# A minibinder against the loop and helix surface of an Rrf2 regulator

A phenylalanine on a loop was the most distinctive residue of this site, an aromatic ring among mostly basic and polar neighbours. It belonged to a bacterial Rrf2 family transcriptional regulator, the target of an 89-residue helical minibinder. Every structure and binding outcome here was predicted by computation, and none was measured.

Target sequence: MDTKFSVAVHTLVMLSESDDKLTSEAIATSAGTNASYIRKIISLLKKADLLDRIPGSFDYQLEKPKTEMTLLDIYRAVNPNIHIDTHQNANPECPVGGHINAVLDPIAALAEQAMTDQLAGITLDAVIEDIRASYLAAHPDAQI

Starting binder: SKAEANSDIRYLKGLSADLTFEAANVTDDEIEDLIGAVELHFKALRKQVAKFPPLSPAIEKAVIRLFPIADELYKFLLKKLAEKEKRNQ

Here is the predicted structure of the unmutated complex.
Amino acid sequence: MDTKFSVAVHTLVMLSESDDKLTSEAIATSAGTNASYIRKIISLLKKADLLDRIPGSFDYQLEKPKTEMTLLDIYRAVNPNIHIDTHQNANPECPVGGHINAVLDPIAALAEQAMTDQLAGITLDAVIEDIRASYLAAHPDAQI
Amino acid sequence: SKAEANSDIRYLKGLSADLTFEAANVTDDEIEDLIGAVELHFKALRKQVAKFPPLSPAIEKAVIRLFPIADELYKFLLKKLAEKEKRNQ
């Protein structure tokens, strides 16, 4: 699992909740990464129909409401092959190499299903609310 | 003010880089929307130059350098639009 998923969620939270003037450079500063990486993430999110530019504007809008967009939607957008990959060139003449994938493939499928079931149950809106709650807990006099 | 001008220039530079990336990866159904975004970028650049004369030389130079980039993006996207329309005949 790489950082694409977490950076994609970070990007969507900012685009959903920011009032104005947001570029890939600004998002990159917040996420602790570089603007080129943010541009690639935005491109994947657009391709998955989660995000698009507002006609006549520089700004992006969510193409799926934050109350309906799941973490699974986001994960699939940046990981189009949701697989625990098994190695494919094992030596079939070896007792291990000839049999290991038949054992591991069903185990990998169960793990993948468990992950996708959990991510499908969590909306972007729920993540945003949890971020606000965490921030308010750390800054009890803040208003947001 | 100079602080506001620096913030606006940083935004316009970031936007220029974002539009350049999108143009390089443009799909047929995005071409017209992206042309519109580049046209808005031109308008914002002209507004910035008109808004603060005299600007500091560094700020003025930064804005002036963004115009040729926006012009090249516009020409590139018009070429892509023409190619799209030829394919759809």

In the starting model, binder helix 1 laid Tyr11 against target Lys21, Thr23 and Phe58, the loop phenylalanine, which binder Leu15 also touched. Binder Asp18 hydrogen-bonded to target Ser24 and formed a salt bridge with target Arg39, against which binder Phe21 rested. Binder Glu22 engaged target Lys46, Arg53 and Tyr60. From helix 2, Glu30 paired with target Lys46, and Leu40 lay along target Gly56, Ser57 and Phe58.

A script chose the mutations, all in the binder, and each candidate was compared with its parent, the best design up to that point.

## Helix 2 and the Phe58 loop

Carrying Ala37→Leu + Gln48→Tyr, the binder was predicted to hold the target more strongly than its parent did. Ala37 had only grazed target Arg53, Ser57 and Phe58, whereas leucine settled against these and Gly56. Position 48 made no lasting target contact with either side chain. On helix 1, Leu15 gained contact with target Thr23, Leu19 with target Phe58 and Phe21 with target Ser43, while Asp18 lost some packing against target Ser24. Filling the space beside the loop seemed the likeliest explanation, although neither mutation was tried alone. Both were carried forward.

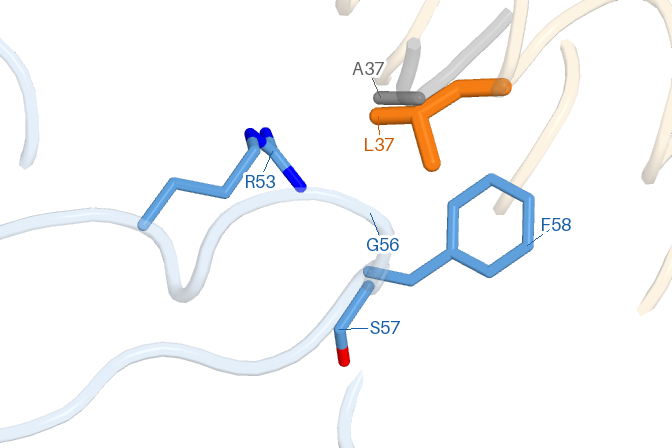
Ala37→Leu beside target Arg53, Gly56, Ser57 and Phe58, with the old side chain in gray, the new one in orange and target residues in blue. Each close-up shows one of several predicted models, with close polar atoms joined by dashes; a bond that most other predictions lack is treated as absent in the text.

With Ala17→Val + Leu37→Glu, affinity was expected to fall sharply. The binder could not be placed reliably, so there were no new contacts to read. In the parent, Ala17 had skimmed target Arg39 and Leu37 had sat against the loop. Glutamate might in principle have paired with target Arg53, but putting a carboxylate against target Phe58 plausibly cost more. The valine, a poorer helix former than alanine, may also have contributed.

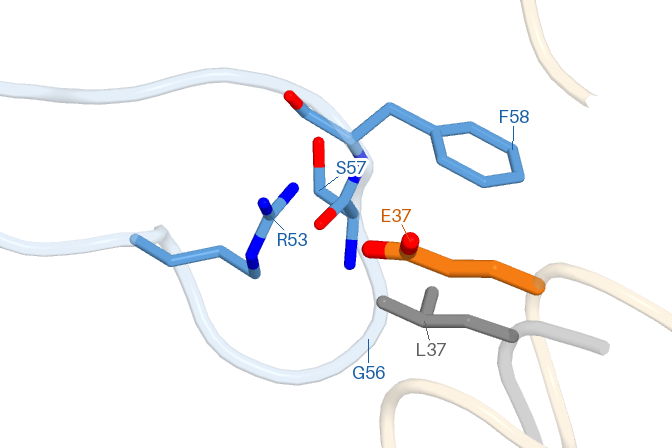
Leu37→Glu, overlaid on the parent's pose, with target Arg53, Gly56, Ser57 and Phe58.

## Helix 1 at target Ser24 and Arg39

Asp18→Tyr + Leu37→Val was flagged for a large predicted loss of affinity. Again no trustworthy complex emerged. Asp18 had bonded to both the side chain and the backbone of target Ser24 while balancing the charge of target Arg39, a job that a bulky neutral ring was unlikely to reproduce. Valine also offered less reach toward the loop, and the two effects could not be separated.

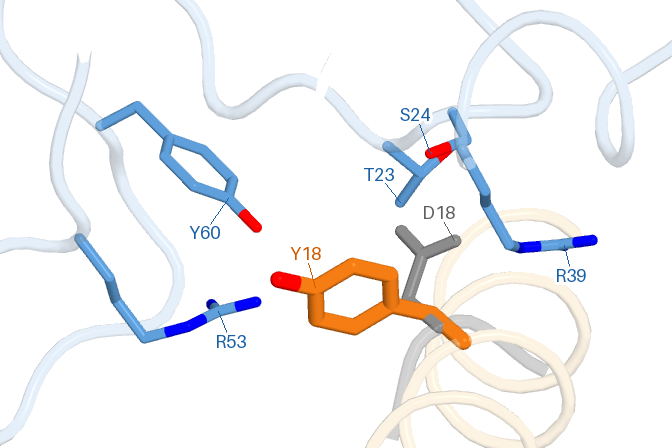
Asp18→Tyr, overlaid on the parent's pose, among target Thr23, Ser24, Arg39, Arg53 and Tyr60.

Carrying Phe21→Glu alone, the binder formed a far weaker modelled interaction than the parent. The phenylalanine had lain against target Arg39 and Ser43; glutamate kept only the Arg39 contact and made no salt bridge. An arginine offers a flat guanidinium group and an aliphatic stem as well as a charge, and from this direction those surfaces apparently suited a ring better than an acid.

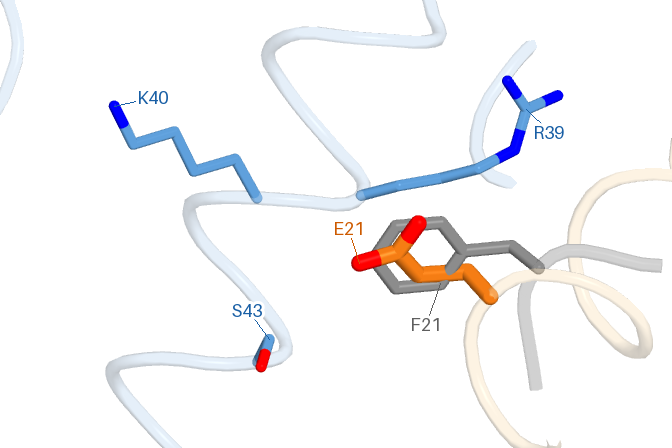
Phe21→Glu facing target Arg39, Lys40 and Ser43.

## Helix 3, behind the interface

With Ile59→Asn, affinity was expected to increase. Neither side chain at this helix 3 position made sustained contact with the target, so the contacts did not explain the gain. An indirect effect on the binder's own fold was possible but unproven. This candidate became the parent.

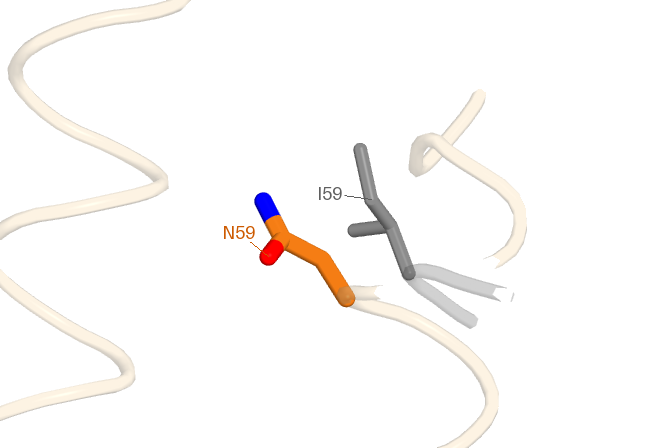
Ile59→Asn in the binder, with no target residue near enough to be drawn.

## Around target Phe58

The prediction for Leu15→Tyr + Glu30→Arg flagged a large loss of affinity. Leu15 had spanned target Thr23 and Phe58, but tyrosine touched only Phe58. At position 30, the charge reversal exchanged a salt bridge to target Lys46 for one to target Asp52. Poorer packing, the change of partner or both could have been responsible.

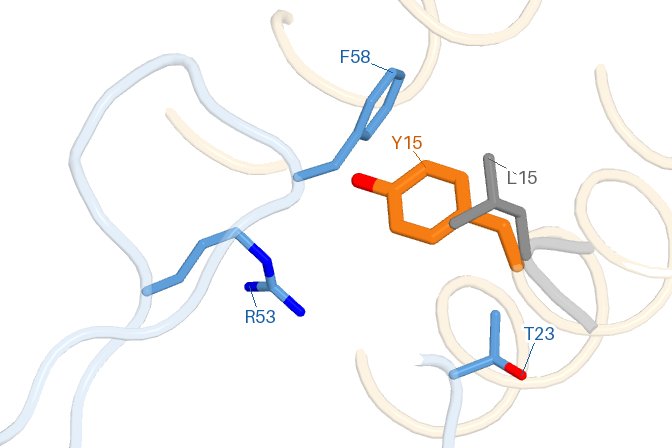
Leu15→Tyr with target Thr23, Arg53 and Phe58.

Carrying Leu40→Phe, the binder was predicted to bind much more weakly than the parent. Both side chains touched target Phe58, so the larger ring found no new partner. Elsewhere, binder Glu22 lost its salt bridge to target Arg53, and binder Glu30 came close to the like-charged target Asp52. The extra bulk may have shifted the binder enough to disturb the charge pairing farther along.

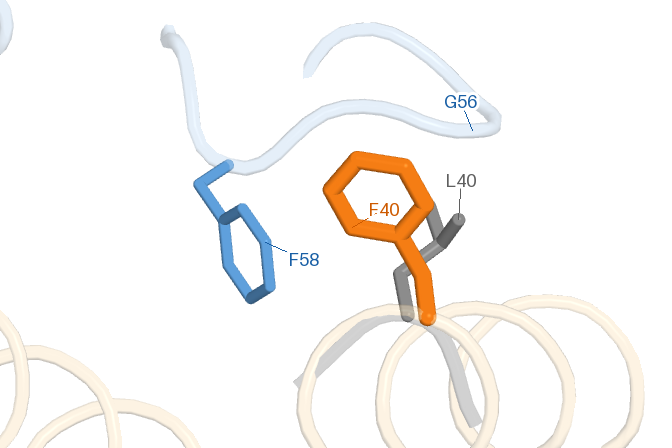
Leu40→Phe next to target Gly56 and Phe58.

## The target's arginines, Arg39 and Arg53

With Ala17→Glu + Asp33→Ser, affinity was expected to stay about where it was. Glu17 formed a salt bridge with target Arg39, which alanine had scarcely reached. In the parent, Asp33 had paired with target Arg53, touched target Pro55 and hydrogen-bonded to the backbone of target Gly56; serine kept none of this. Binder His41 gained contact with target Phe58, while binder Leu19, Glu22 and Leu37 let go of target Phe58, Tyr60 and Gly56, respectively. Either gains offset losses or neither mutation mattered much. The parent was retained.

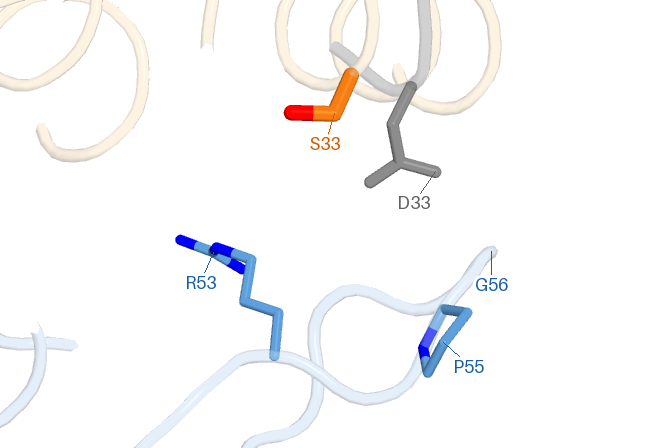
Asp33→Ser near target Arg53, Pro55 and Gly56.

Phe21→Gln drew a flag for a steep drop in computed affinity. Like glutamate, glutamine stayed against target Arg39 but lost target Ser43, and here binder Glu30 also approached target Asp52. Since a neutral side chain fared badly too, charge alone could not account for the glutamate result. Loss of the broad hydrophobic ring fitted both.

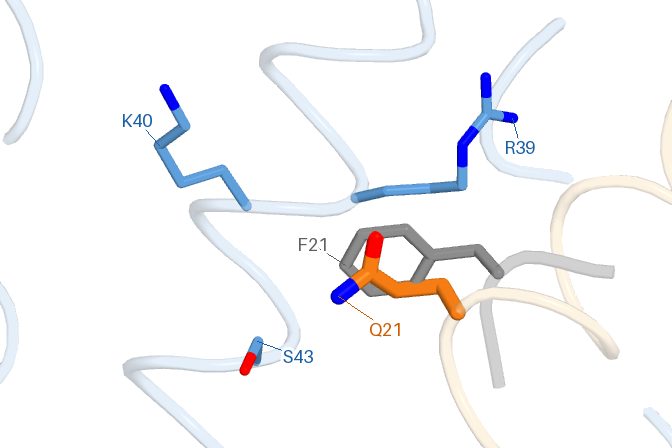
Phe21→Gln facing target Arg39, Lys40 and Ser43.

Carrying Ala17→Glu by itself, the binder roughly matched the parent in predicted affinity. The salt bridge to target Arg39 appeared again and brought no evident benefit, perhaps because binder Asp18 already paired with that arginine and exposed ion pairs compete with water. As the outcome was similar with and without Ser33, the Asp33 contacts also looked dispensable, at least alongside Glu17. The mutation was not kept.

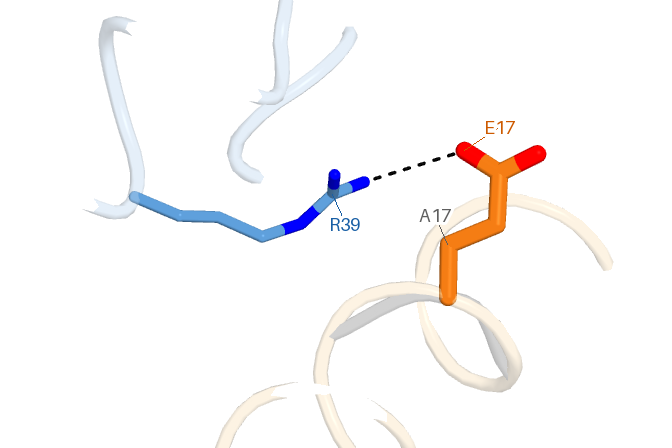
Ala17→Glu beside target Arg39.

With Asp18→Ser + Glu22→Gln, a large decrease in affinity was expected. The prediction settled on no dependable binding arrangement. This pair removed the charge that had met target Arg39 and the one that had met target Lys46 and Arg53. Both replacements could still form hydrogen bonds, which suggested that polarity alone was insufficient at one or both positions on this basic surface.

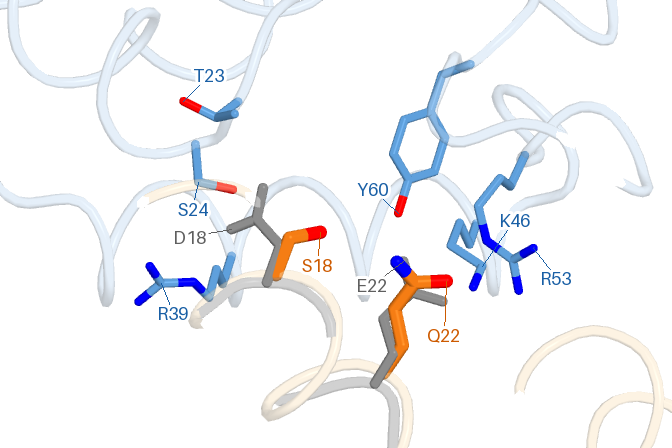
Asp18→Ser + Glu22→Gln, overlaid on the parent's pose, with target Thr23, Ser24, Arg39, Lys46, Arg53 and Tyr60.

## The face shared by helices 1 and 2

Leu15→Glu + Leu37→Gly was flagged for a severe loss of predicted affinity. No credible docked structure resulted. The two leucines had approached target Phe58 from different helices; now one was charged and the other had no side chain. Stripping hydrophobic cover from that ring was a reasonable explanation, though glycine could also have loosened helix 2.

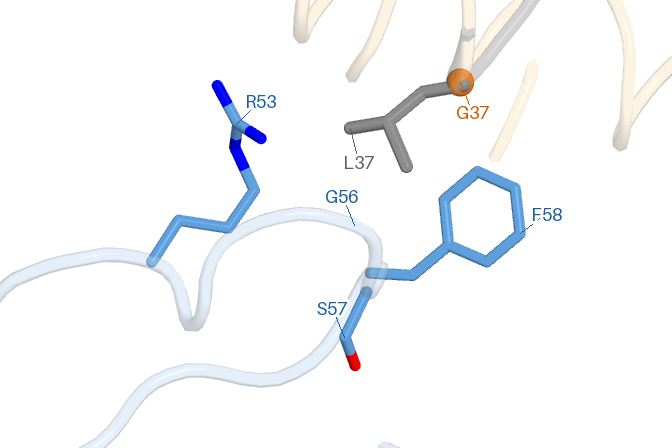
Leu37→Gly, overlaid on the parent's pose, with target Arg53, Gly56, Ser57 and Phe58.

Carrying Phe21→Asp + Pro53→Glu, the binder made a much weaker computed interaction than the parent. Aspartate touched target Arg39 and even formed a salt bridge with it, but the contact with target Ser43 was gone. Binder position 53, in a loop, had no persistent target contact before or after. Binder Glu22 also lost its hydrogen bond to target Tyr60, and binder Asp33 its hold on target Pro55 and Gly56. Removing the proline may have mattered, but the result agreed with the other replacements of Phe21.

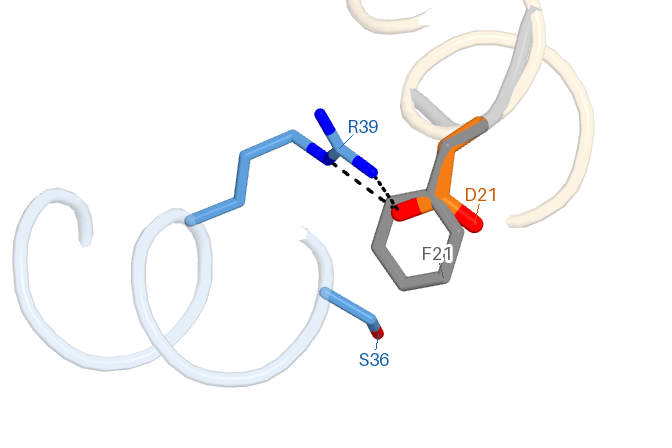
Phe21→Asp near target Ser36 and Arg39, with the parent binder overlaid on the candidate's pose.

With Asp18→His + Asp33→Thr, affinity was expected to drop a long way. The binder's position was too uncertain for contacts to be assigned. Since position 33 had tolerated serine, suspicion fell mainly on His18, which was larger than aspartate and lacked its negative charge for target Arg39. Threonine was never tested alone, however, and its branching could have strained helix 2.

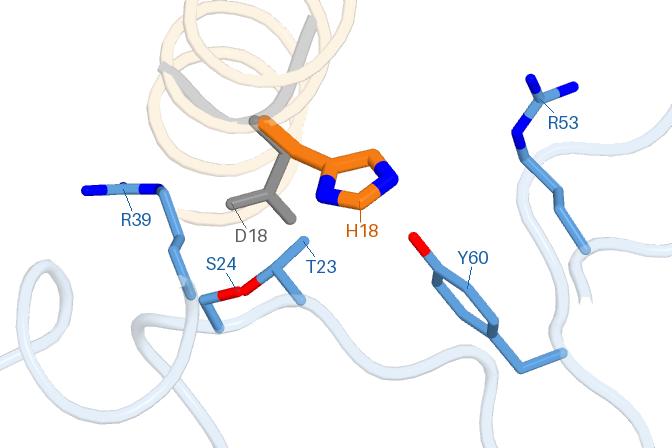
Asp18→His, overlaid on the parent's pose, among target Thr23, Ser24, Arg39, Arg53 and Tyr60.

## Helix 2 along target Gly56 to Phe58

Leu37→Ile was flagged for a predicted loss of affinity, a plain one rather than a collapse. Isoleucine touched the same target residues as leucine, namely Arg53, Gly56, Ser57 and Phe58, and the only contact lost was between binder Leu15 and target Thr23. The local contacts therefore explained little. Branching closer to the backbone may have altered the fit or suited the helix less well.

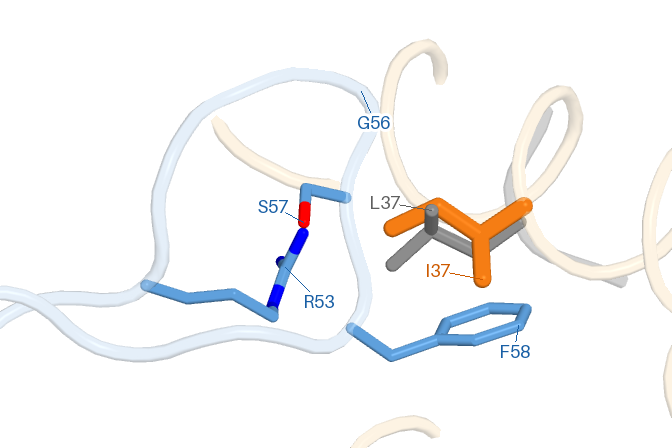
Leu37→Ile against target Arg53, Gly56, Ser57 and Phe58.

Carrying Gly36→Ser + His41→Tyr, the binder was modelled as binding more strongly than the parent. His41 had only brushed target Phe58, whereas tyrosine packed against it, and binder Leu40 picked up target Ser57. Position 36 had no stable target contact either way, though replacing glycine may have steadied the helix. The gain came despite binder Leu19 leaving target Phe58 and binder Asp33 leaving target Pro55 and Gly56. Aromatic packing was an attractive explanation, but the credit belonged to the pair, and both mutations were kept.

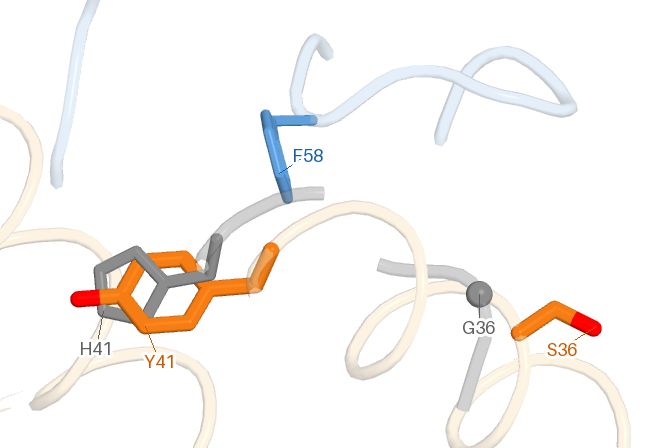
Gly36→Ser + His41→Tyr with target Phe58.

## The interface as a whole

That candidate was the best overall, combining Gly36→Ser + Ala37→Leu + His41→Tyr + Gln48→Tyr + Ile59→Asn. It was predicted to bind far better than the starting design, and its interface was modelled with confidence.

Final binder: SKAEANSDIRYLKGLSADLTFEAANVTDDEIEDLISLVELYFKALRKYVAKFPPLSPANEKAVIRLFPIADELYKFLLKKLAEKEKRNQ

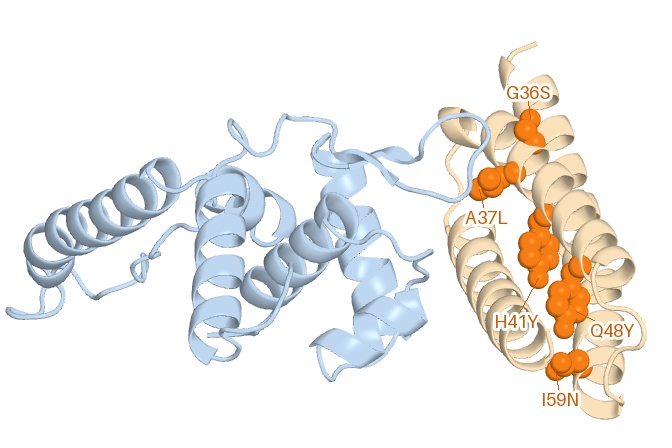
The final complex, with the target in pale blue, the binder in pale orange and the side chains that differ from the start as orange spheres.

The predictions favored hydrophobic cover around target Phe58, supplied by binder Leu15, Leu37, Leu40 and Tyr41, with binder Tyr11 resting on target Lys21 and Thr23. Shape appeared to count as well as hydrophobicity, since isoleucine at 37 and phenylalanine at 40 each lowered predicted affinity on their own.

Along helix 1, they favored an aromatic ring at 21, which ended up against target Arg39 and Lys40, an aspartate at 18 for target Ser24 and Arg39, and a glutamate at 22 for target Arg53. The case for those acids, like that for Leu15, rested on paired mutations.

The changes to avoid were polar replacements for Phe21, removal of the acids at 18 and 22, and charged or shortened side chains where the leucines met the loop. An added salt bridge to target Arg39 brought no predicted gain from position 17 and did not rescue the candidate that had lost its ring at 21.